Engineer: The target is an ankyrin repeat protein from Bdelloidea: MIFDQHQFAYRLFNIIQSNGDIYEIKKLLLKISQINLNYLKYDGQSLVHLCCLYNRLDLLKLFVEYGNCDLFISNRDGWLPLHIAIYLGYMDIVYYLIQSMKSY

The starting design is a 71-residue minibinder: SEAAKRELKRLIQELKRLVSEQLEVVAAGDDPELARRLQRQIRRVMRKIVKVAPLVPHSFESIVREVMREN

The two are predicted to dock like this:
Amino acid sequence: MIFDQHQFAYRLFNIIQSNGDIYEIKKLLLKISQINLNYLKYDGQSLVHLCCLYNRLDLLKLFVEYGNCDLFISNRDGWLPLHIAIYLGYMDIVYYLIQSMKSY
Amino acid sequence: SEAAKRELKRLIQELKRLVSEQLEVVAAGDDPELARRLQRQIRRVMRKIVKVAPLVPHSFESIVREVMREN
């Protein structure tokens, strides 16, 4: 069976956008061993950017801890995840990103 | 411009400092008024970043990388 990276990315993005259950994402991540999550994009946004856009600190922590997601990756507009969190005013995400980026 | 780059760097440095201080004050738990004042200062810095960052879009990532590596 050929792994369909587009379908996998679509499922992740739908869960993030729909205020979905973190345990659904944990189940999906257990099924993969070889995916670099930094390469998954939706409308030019990485998973980390989407977590910031949709105010999902719980998923952000999961992706950073599980997927070694790059917090310094820029989206197509040149924005970091930190810039999005600052722009949207999500204080808990700003705090998390600053603490996580300091140790990086 | 170089002035905007310097201002953005200053603001990111200040944000990093204030966040660290606010988290320490909250963890200590003995001065909730200071914690609220620090939170207001952080929001003001964030609003300034929102205004400045678009002036130097090509420098944002490099400035943040530089500031976050500092002790």
């Amino acid at each position: 069976m050929i792994f369909d990276q587009h379908q996998f990315a679509y499922r992740l993005f739908n869960i993030i956008q729909s205020n979905g259950d973190i345990y659904e994402i944990k189940k999906l991540l257990l099924k993969i061993s070889q995916i670099n999550l930094n390469y998954l994009k939706y409308d030019g946004q990485s998973l980390v950017h989407l977590c910031c856009l949709y105010n999902r600190l719980d998923l952000l922590k999961l992706f950073v801890e599980y997927g070694n997601c790059d917090l310094f990756i820029s989206n197509r507009d040149g924005w970091l995840p930190l810039h999005i969190a600052i722009y949207l005013g999500y204080m808990d995400i700003v705090y998390y990103l600053i603490q996580s980026m300091k140790s990086y | 411009s170089e002035a905007a780059k310097r201002e953005l760097k200053r603001l990111i440095q200040e944000l990093k400092r204030l966040v660290s201080e606010q988290l320490e004050v909250v963890a200590a738990g003995d001065d909730p008024e200071l914690a609220r004042r620090l939170q207001r200062q952080i929001r003001r810095v964030m609003r300034k970043i929102v205004k400045v960052a678009p002036l130097v879009p090509h420098s944002f990532e490099s400035i943040v990388r530089e500031v976050m590596r500092e002790n």

Where do they meet?

Analyst: Three binder helices cover a largely hydrophobic patch on the target. Helix 1 lies along Tyr95, Ile98 and Lys102, helix 2 over Ile86 and Met91, and helix 3 against Phe72, Leu80 and Leu82. All structures and binding effects here are predictions, not measurements.

Engineer: With that design as the baseline, what happens to binding with L15V+R65L?

Analyst: Predicted binding gets far weaker, with no reliable pose. Binder Leu15 rests against target Ile86 and Ile98, which a shorter valine may not reach. Arg65's contact with target Phe72 could suffer too.

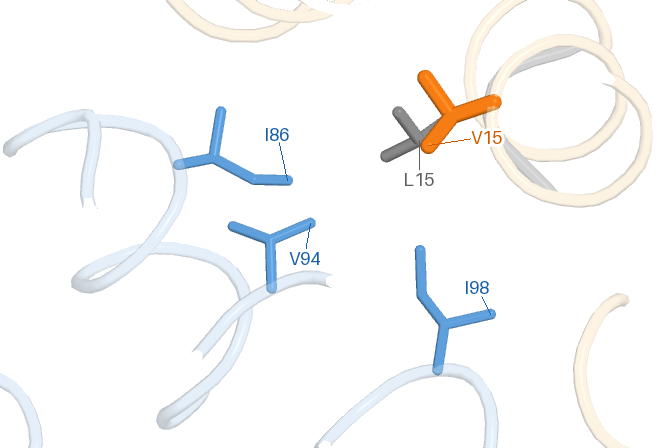
L15V overlaid on the baseline pose near Ile86, Val94 and Ile98, with the old side chain gray, the new orange and target residues blue. These views use one predicted model apiece and draw its polar contacts as dashes; the discussion ignores those that don't recur across predictions.

Engineer: How would K16D+R43A+I49F+F60D change engagement with the target?

Analyst: It greatly weakens modelled engagement, leaving the binder's placement uncertain. Binder Phe60 normally meets target Leu80 and His83, where aspartate would probably be costly to bury. The other mutations also alter residues touching target Lys102, Met91 and Ile86.

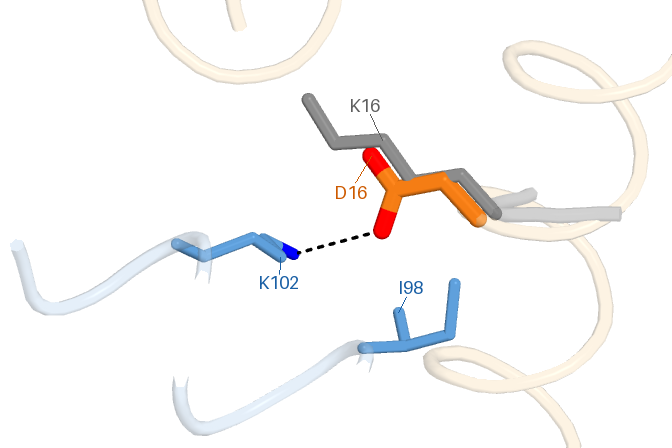
K16D beside target Ile98 and Lys102.

Engineer: Predict the effect of M46F+M68D on complex formation.

Analyst: It is predicted to be strongly disfavoured, with no dependable pose. Binder Met46 nestles among target Ile86, Gly89, Met91 and Val94, where a rigid ring may not fit. Aspartate also brings charge where Met68 meets the target's nonpolar Phe72, Ile98 and Met101.

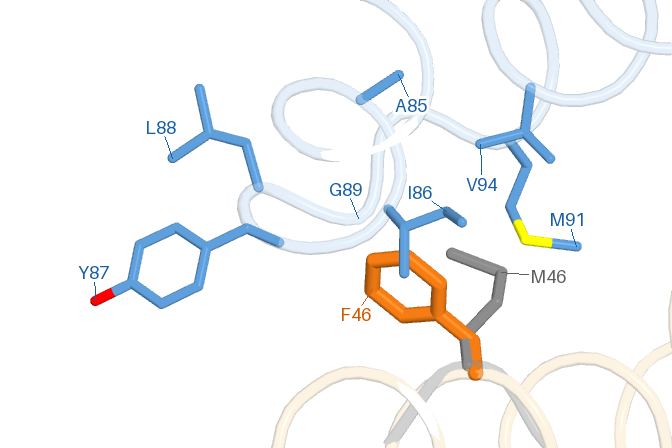
M46F overlaid on the baseline pose among target Ile86, Gly89, Met91 and Val94.

Engineer: True or false: with Q22L+M46W+F60H+M68L, the binder binds less well than the baseline.

Analyst: True, far less well in the prediction, and no clear pose emerges. Leucine cannot make Gln22's hydrogen bond to target Tyr95, and tryptophan may overfill Met46's space. Two helix 3 contacts change as well, so the cause isn't isolated.

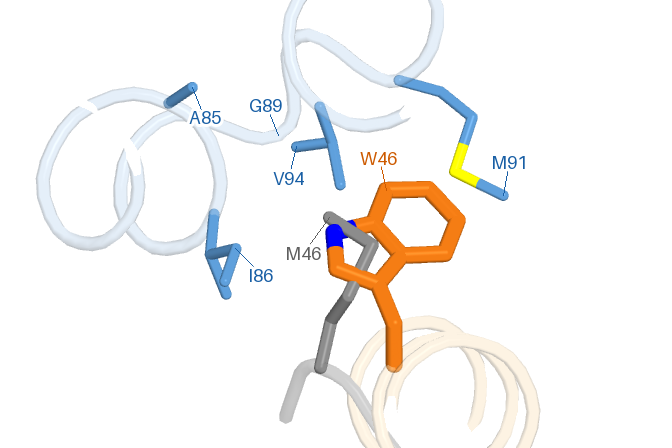
M46W among target Ile86, Gly89, Met91 and Val94.

Engineer: What happens if we go with L15I+Q22S+R43H+M68K?

Analyst: Computed binding falls sharply, and the pose becomes uncertain. Lysine puts a charge into Met68's hydrophobic contact, while serine may be too short to reach target Tyr95. Either could contribute, as could the other two mutations.

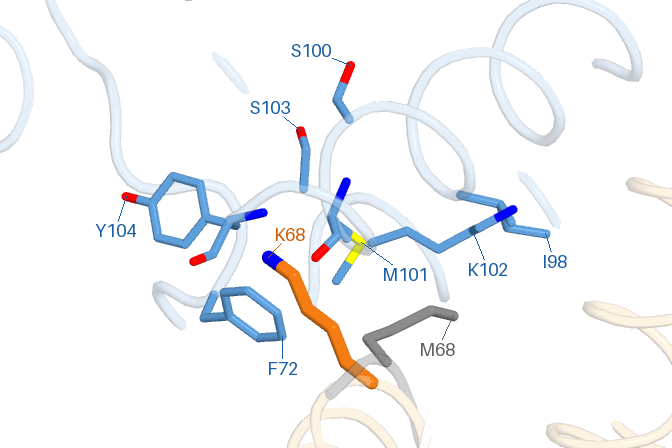
M68K overlaid on the baseline pose near target Phe72, Ile98 and Met101.

Engineer: How would L15G+K16R+F60M+V64T change engagement?

Analyst: Predicted engagement is much weaker, without a trustworthy arrangement. Glycine removes Leu15's packing side chain and may loosen helix 1. Threonine adds a hydroxyl where binder Val64 meets target Leu80 and Leu82, probably a poor setting for it.

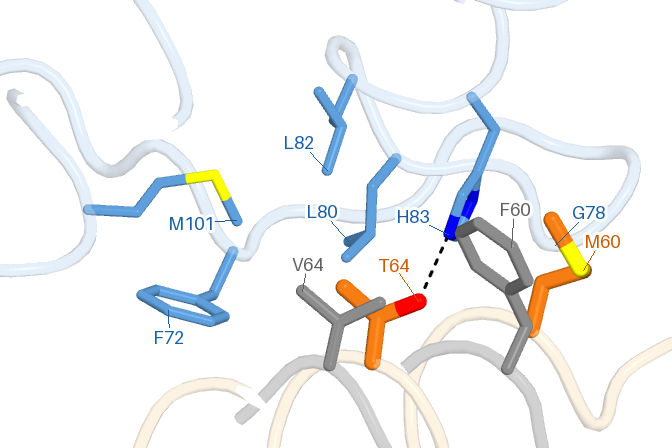
V64T and F60M near target Leu80, Leu82 and His83.

Engineer: Predict how K16R+F60Y+E61R+R65Q affects complex formation.

Analyst: It is predicted to be heavily disfavoured. Binder Glu61 hydrogen-bonds to target Ser74, and arginine reverses its charge and replaces an acceptor with a donor. Tyrosine adds a hydroxyl near target Leu80. Without a reliable pose, these remain possible explanations.

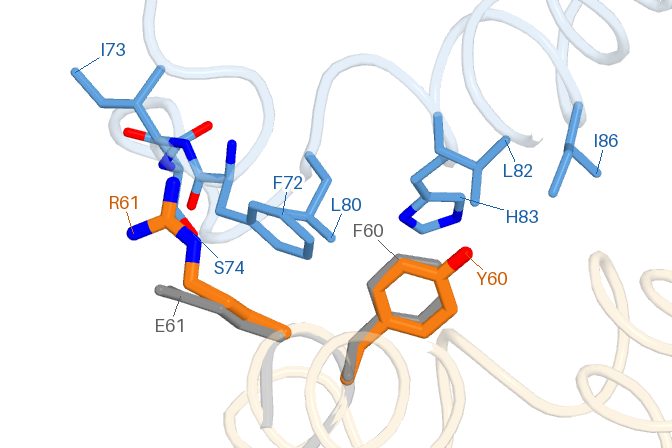
F60Y and E61R overlaid on the baseline pose near target Ser74, Leu80 and His83.

Engineer: True or false: L15F+A53I weakens binding relative to the baseline.

Analyst: True, modelled binding is far weaker, with no settled placement. Both side chains grow, one against target Ile86 and Ile98, the other where Ala53 only grazes target His83. Crowding at either spot is plausible.

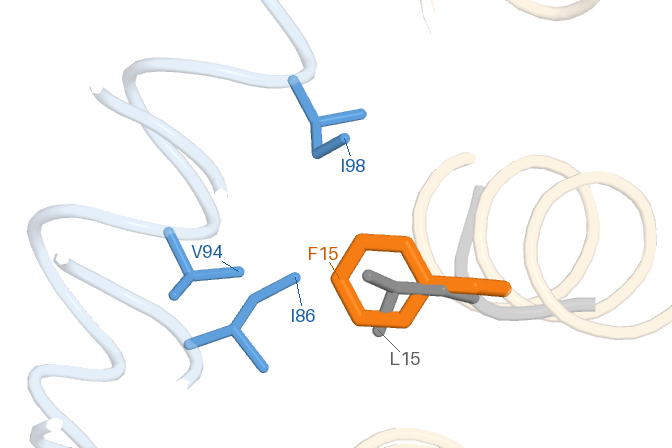
L15F beside target Ile86, Val94 and Ile98.

Engineer: What happens to binding with R43I+M46L+A53S+R65V?

Analyst: It is expected to drop steeply, and the pose is unresolved. Binder Arg43 and Arg65 lie against target Met91 and Phe72, and shorter, branched replacements may miss them. Leucine keeps position 46 hydrophobic but may fit less well than flexible methionine.

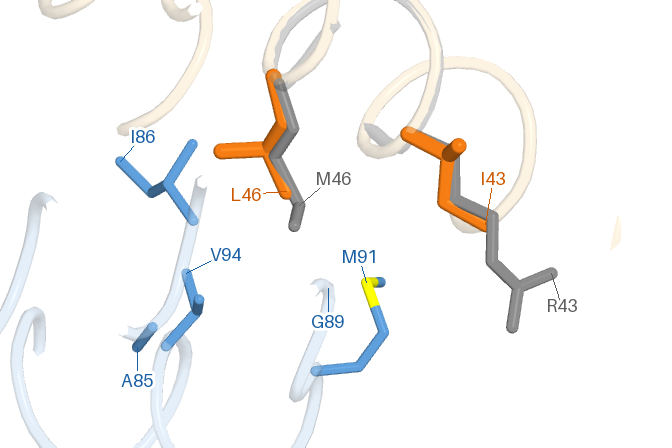
M46L and R43I overlaid on the baseline pose near target Ile86, Met91 and Val94.

Engineer: How would S20D+S59A change engagement?

Analyst: It strengthens predicted engagement, and this variant becomes the baseline. Binder Ser20's hydrogen bond to target Lys102 gives way to a salt bridge from Asp20. That charge pairing is the likelier cause, since position 59 makes no lasting target contact before or after, though neither mutation appears alone.

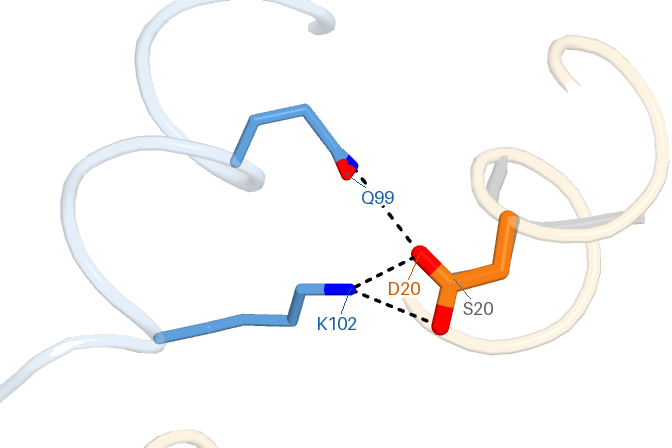
S20D beside target Gln99 and Lys102.

Engineer: Predict the outcome of Q22T+E24R+V26E+I42V for complex formation.

Analyst: It is predicted to be favoured, so all four join the baseline. The smaller Thr22 and Val42 keep their predecessors' packing on target Tyr95, with Val42 still meeting Met91. Glu26 now brushes Tyr95, while position 24 stays out of contact. Elsewhere, binder Leu15 picks up target Val94, and Met68 trades target Ile98 for renewed contact with Phe72. The helices may seat better, but no single mutation can take the credit.

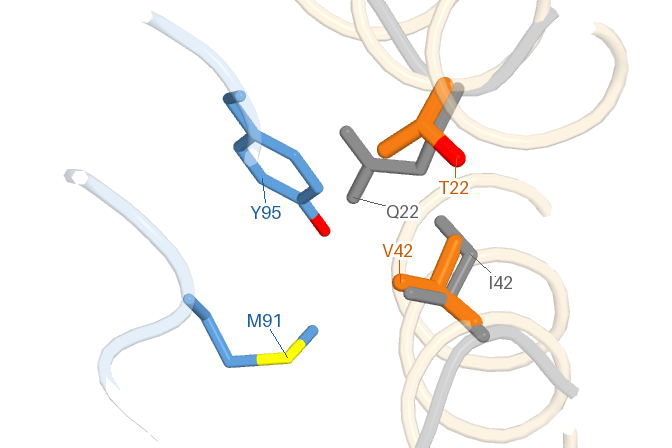
I42V and Q22T beside target Met91 and Tyr95.

Engineer: True or false: with R44E+V45T, the binder no longer binds as well as the baseline.

Analyst: False; predicted binding is about the same, and the baseline stays. Neither helix 2 position holds a target contact before or after. Binder Met68 regains target Ile98 without evident benefit.

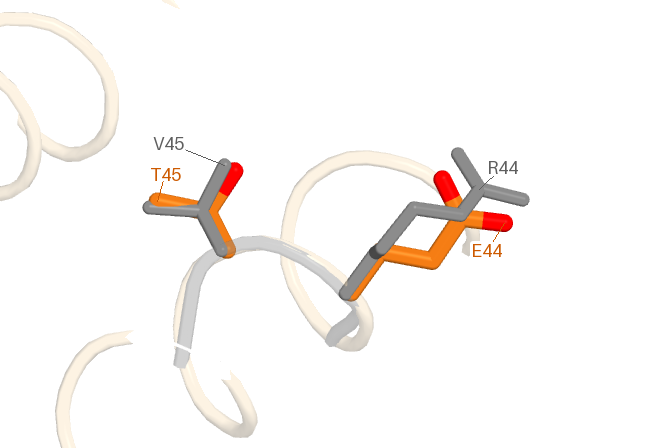
R44E and V45T, with no target residue close enough to draw.

Engineer: What happens if we go with Q13R+E26V+V42I+V64A?

Analyst: Predicted binding gets much weaker, with no convincing pose. Positions 26 and 42 return to their starting residues, which did support a pose, and Gln13 has no regular target contact. Suspicion therefore falls on Ala64, probably too small to cover target Leu80 and Leu82.

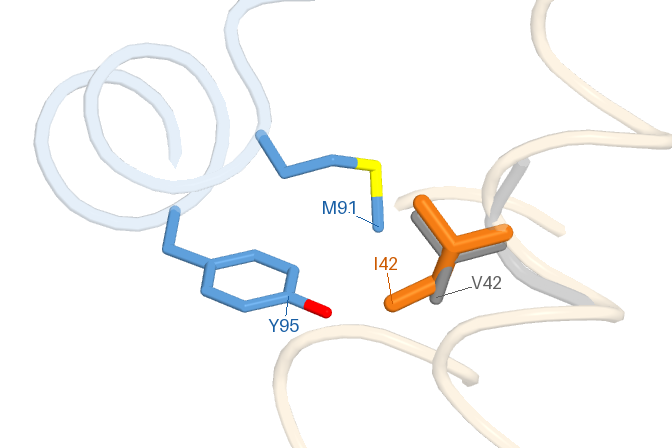
V42I overlaid on the baseline pose beside target Met91 and Tyr95.

Engineer: How would V42W+V50Y+E61V+V64Y change engagement?

Analyst: It severely weakens computed engagement and leaves the placement in doubt. The three binder valines fit against target Met91 and Tyr95, Ile86 and Tyr87, and Leu80 and Leu82, so large rings may prop the surfaces apart. Valine also cannot keep Glu61's hydrogen bond to target Ser74.

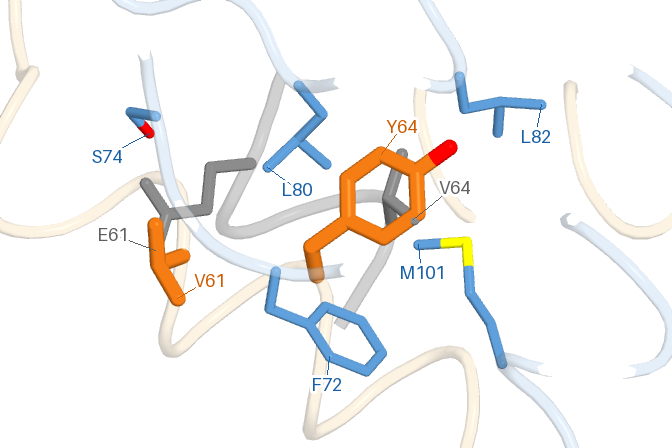
V64Y and E61V near target Ser74, Leu80 and Leu82.

Engineer: Predict the effect of R44E+S62P on complex formation.

Analyst: It is predicted to be essentially unaffected, and neither mutation is kept. Neither position engages the target in either design. Proline often disrupts helices, but seems tolerated at this spot in helix 3.

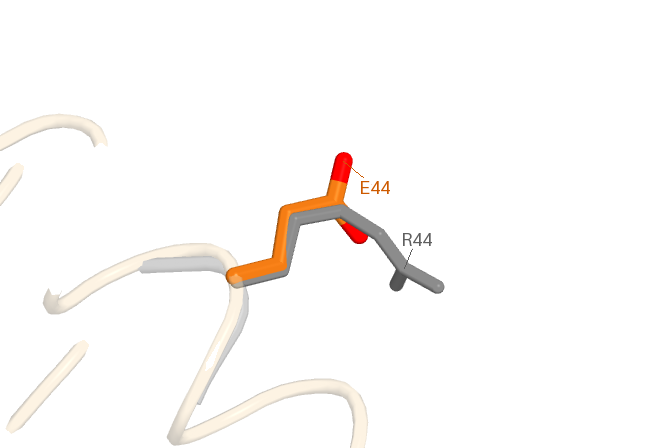
R44E, with no target residue within drawing range.

Engineer: True or false: K48Q+S62P binds less well than the baseline.

Analyst: False; it is modelled to bind about as well, so the baseline stands. Both positions remain off the interface. Binder Met68 gains target Ile98 while Arg65 loses a hydrogen bond to the backbone of target Phe72, shifts that may be minor or may cancel.

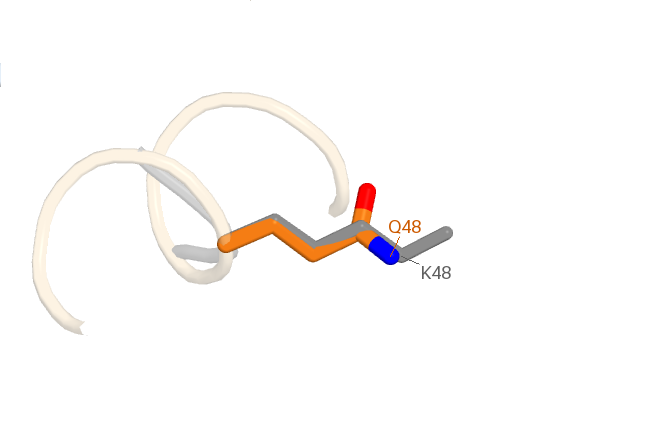
K48Q, with no target residue near enough to show.

Engineer: What happens to binding with I49R+R65P?

Analyst: It gets far weaker in the prediction, with no reliable pose. Arginine brings charge to Ile49's nonpolar contact with target Ile86. Proline probably gives up Arg65's packing and hydrogen bond at target Phe72, and may distort helix 3.

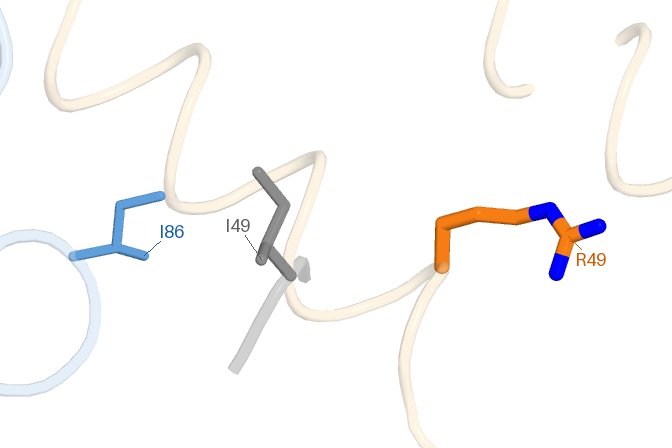
I49R overlaid on the baseline pose beside target Ile86.

Engineer: How would M46G+V50A+F60M+V64R change engagement?

Analyst: Expected engagement is greatly weakened, and the arrangement is unclear. Glycine and alanine strip away side-chain bulk around target Ile86, while methionine replaces a ring and arginine adds a long, charged group beside target Leu80. Both hydrophobic areas probably suffer.

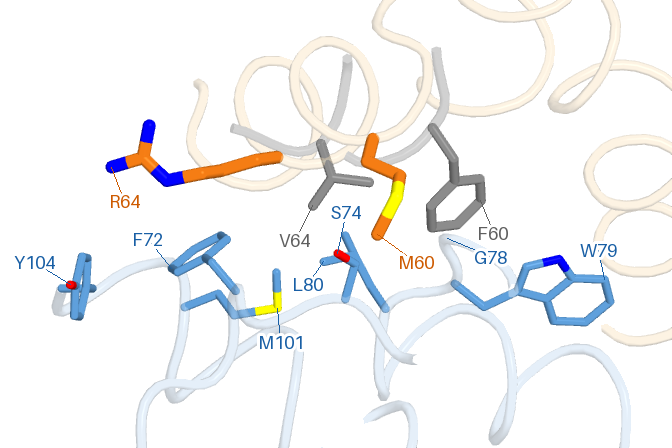
F60M and V64R near target Phe72, Leu80 and Met101.

Engineer: Which design is best overall?

Analyst: The one carrying S20D+S59A and Q22T+E24R+V26E+I42V, with a confidently modelled interface and far better predicted binding than the start: SEAAKRELKRLIQELKRLVDETLRVEAAGDDPELARRLQRQVRRVMRKIVKVAPLVPHAFESIVREVMREN

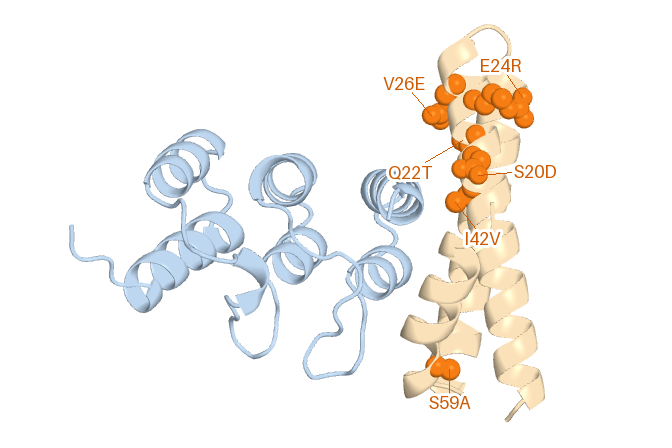
The final complex, with the target pale blue, the binder pale orange and side chains that differ from the start as orange spheres.

Engineer: What does this target want from a binder?

Analyst: The predictions favour medium-sized hydrophobic side chains around target Ile86, Met91, Tyr95 and Ile98, supplied by binder Leu15, Val19, Leu23, Val42, Met46, Ile49 and Val50. Binder Phe60, Val64 and Met68 extend that cover over target Leu80, Leu82 and Phe72. At the edges, they favour an acidic residue at 20 facing target Lys102, a compact Thr22 against Tyr95, and hydrogen bonds from binder Glu61 and Arg65 to Ser74 and the Phe72 backbone.

They disfavour variants that put charges or bulkier rings into the hydrophobic contacts, or cut them back to glycine or alanine, whereas binder positions 44, 45, 48 and 62 tolerate the changes tried. Every variant combines mutations, so each position's preference remains an inference.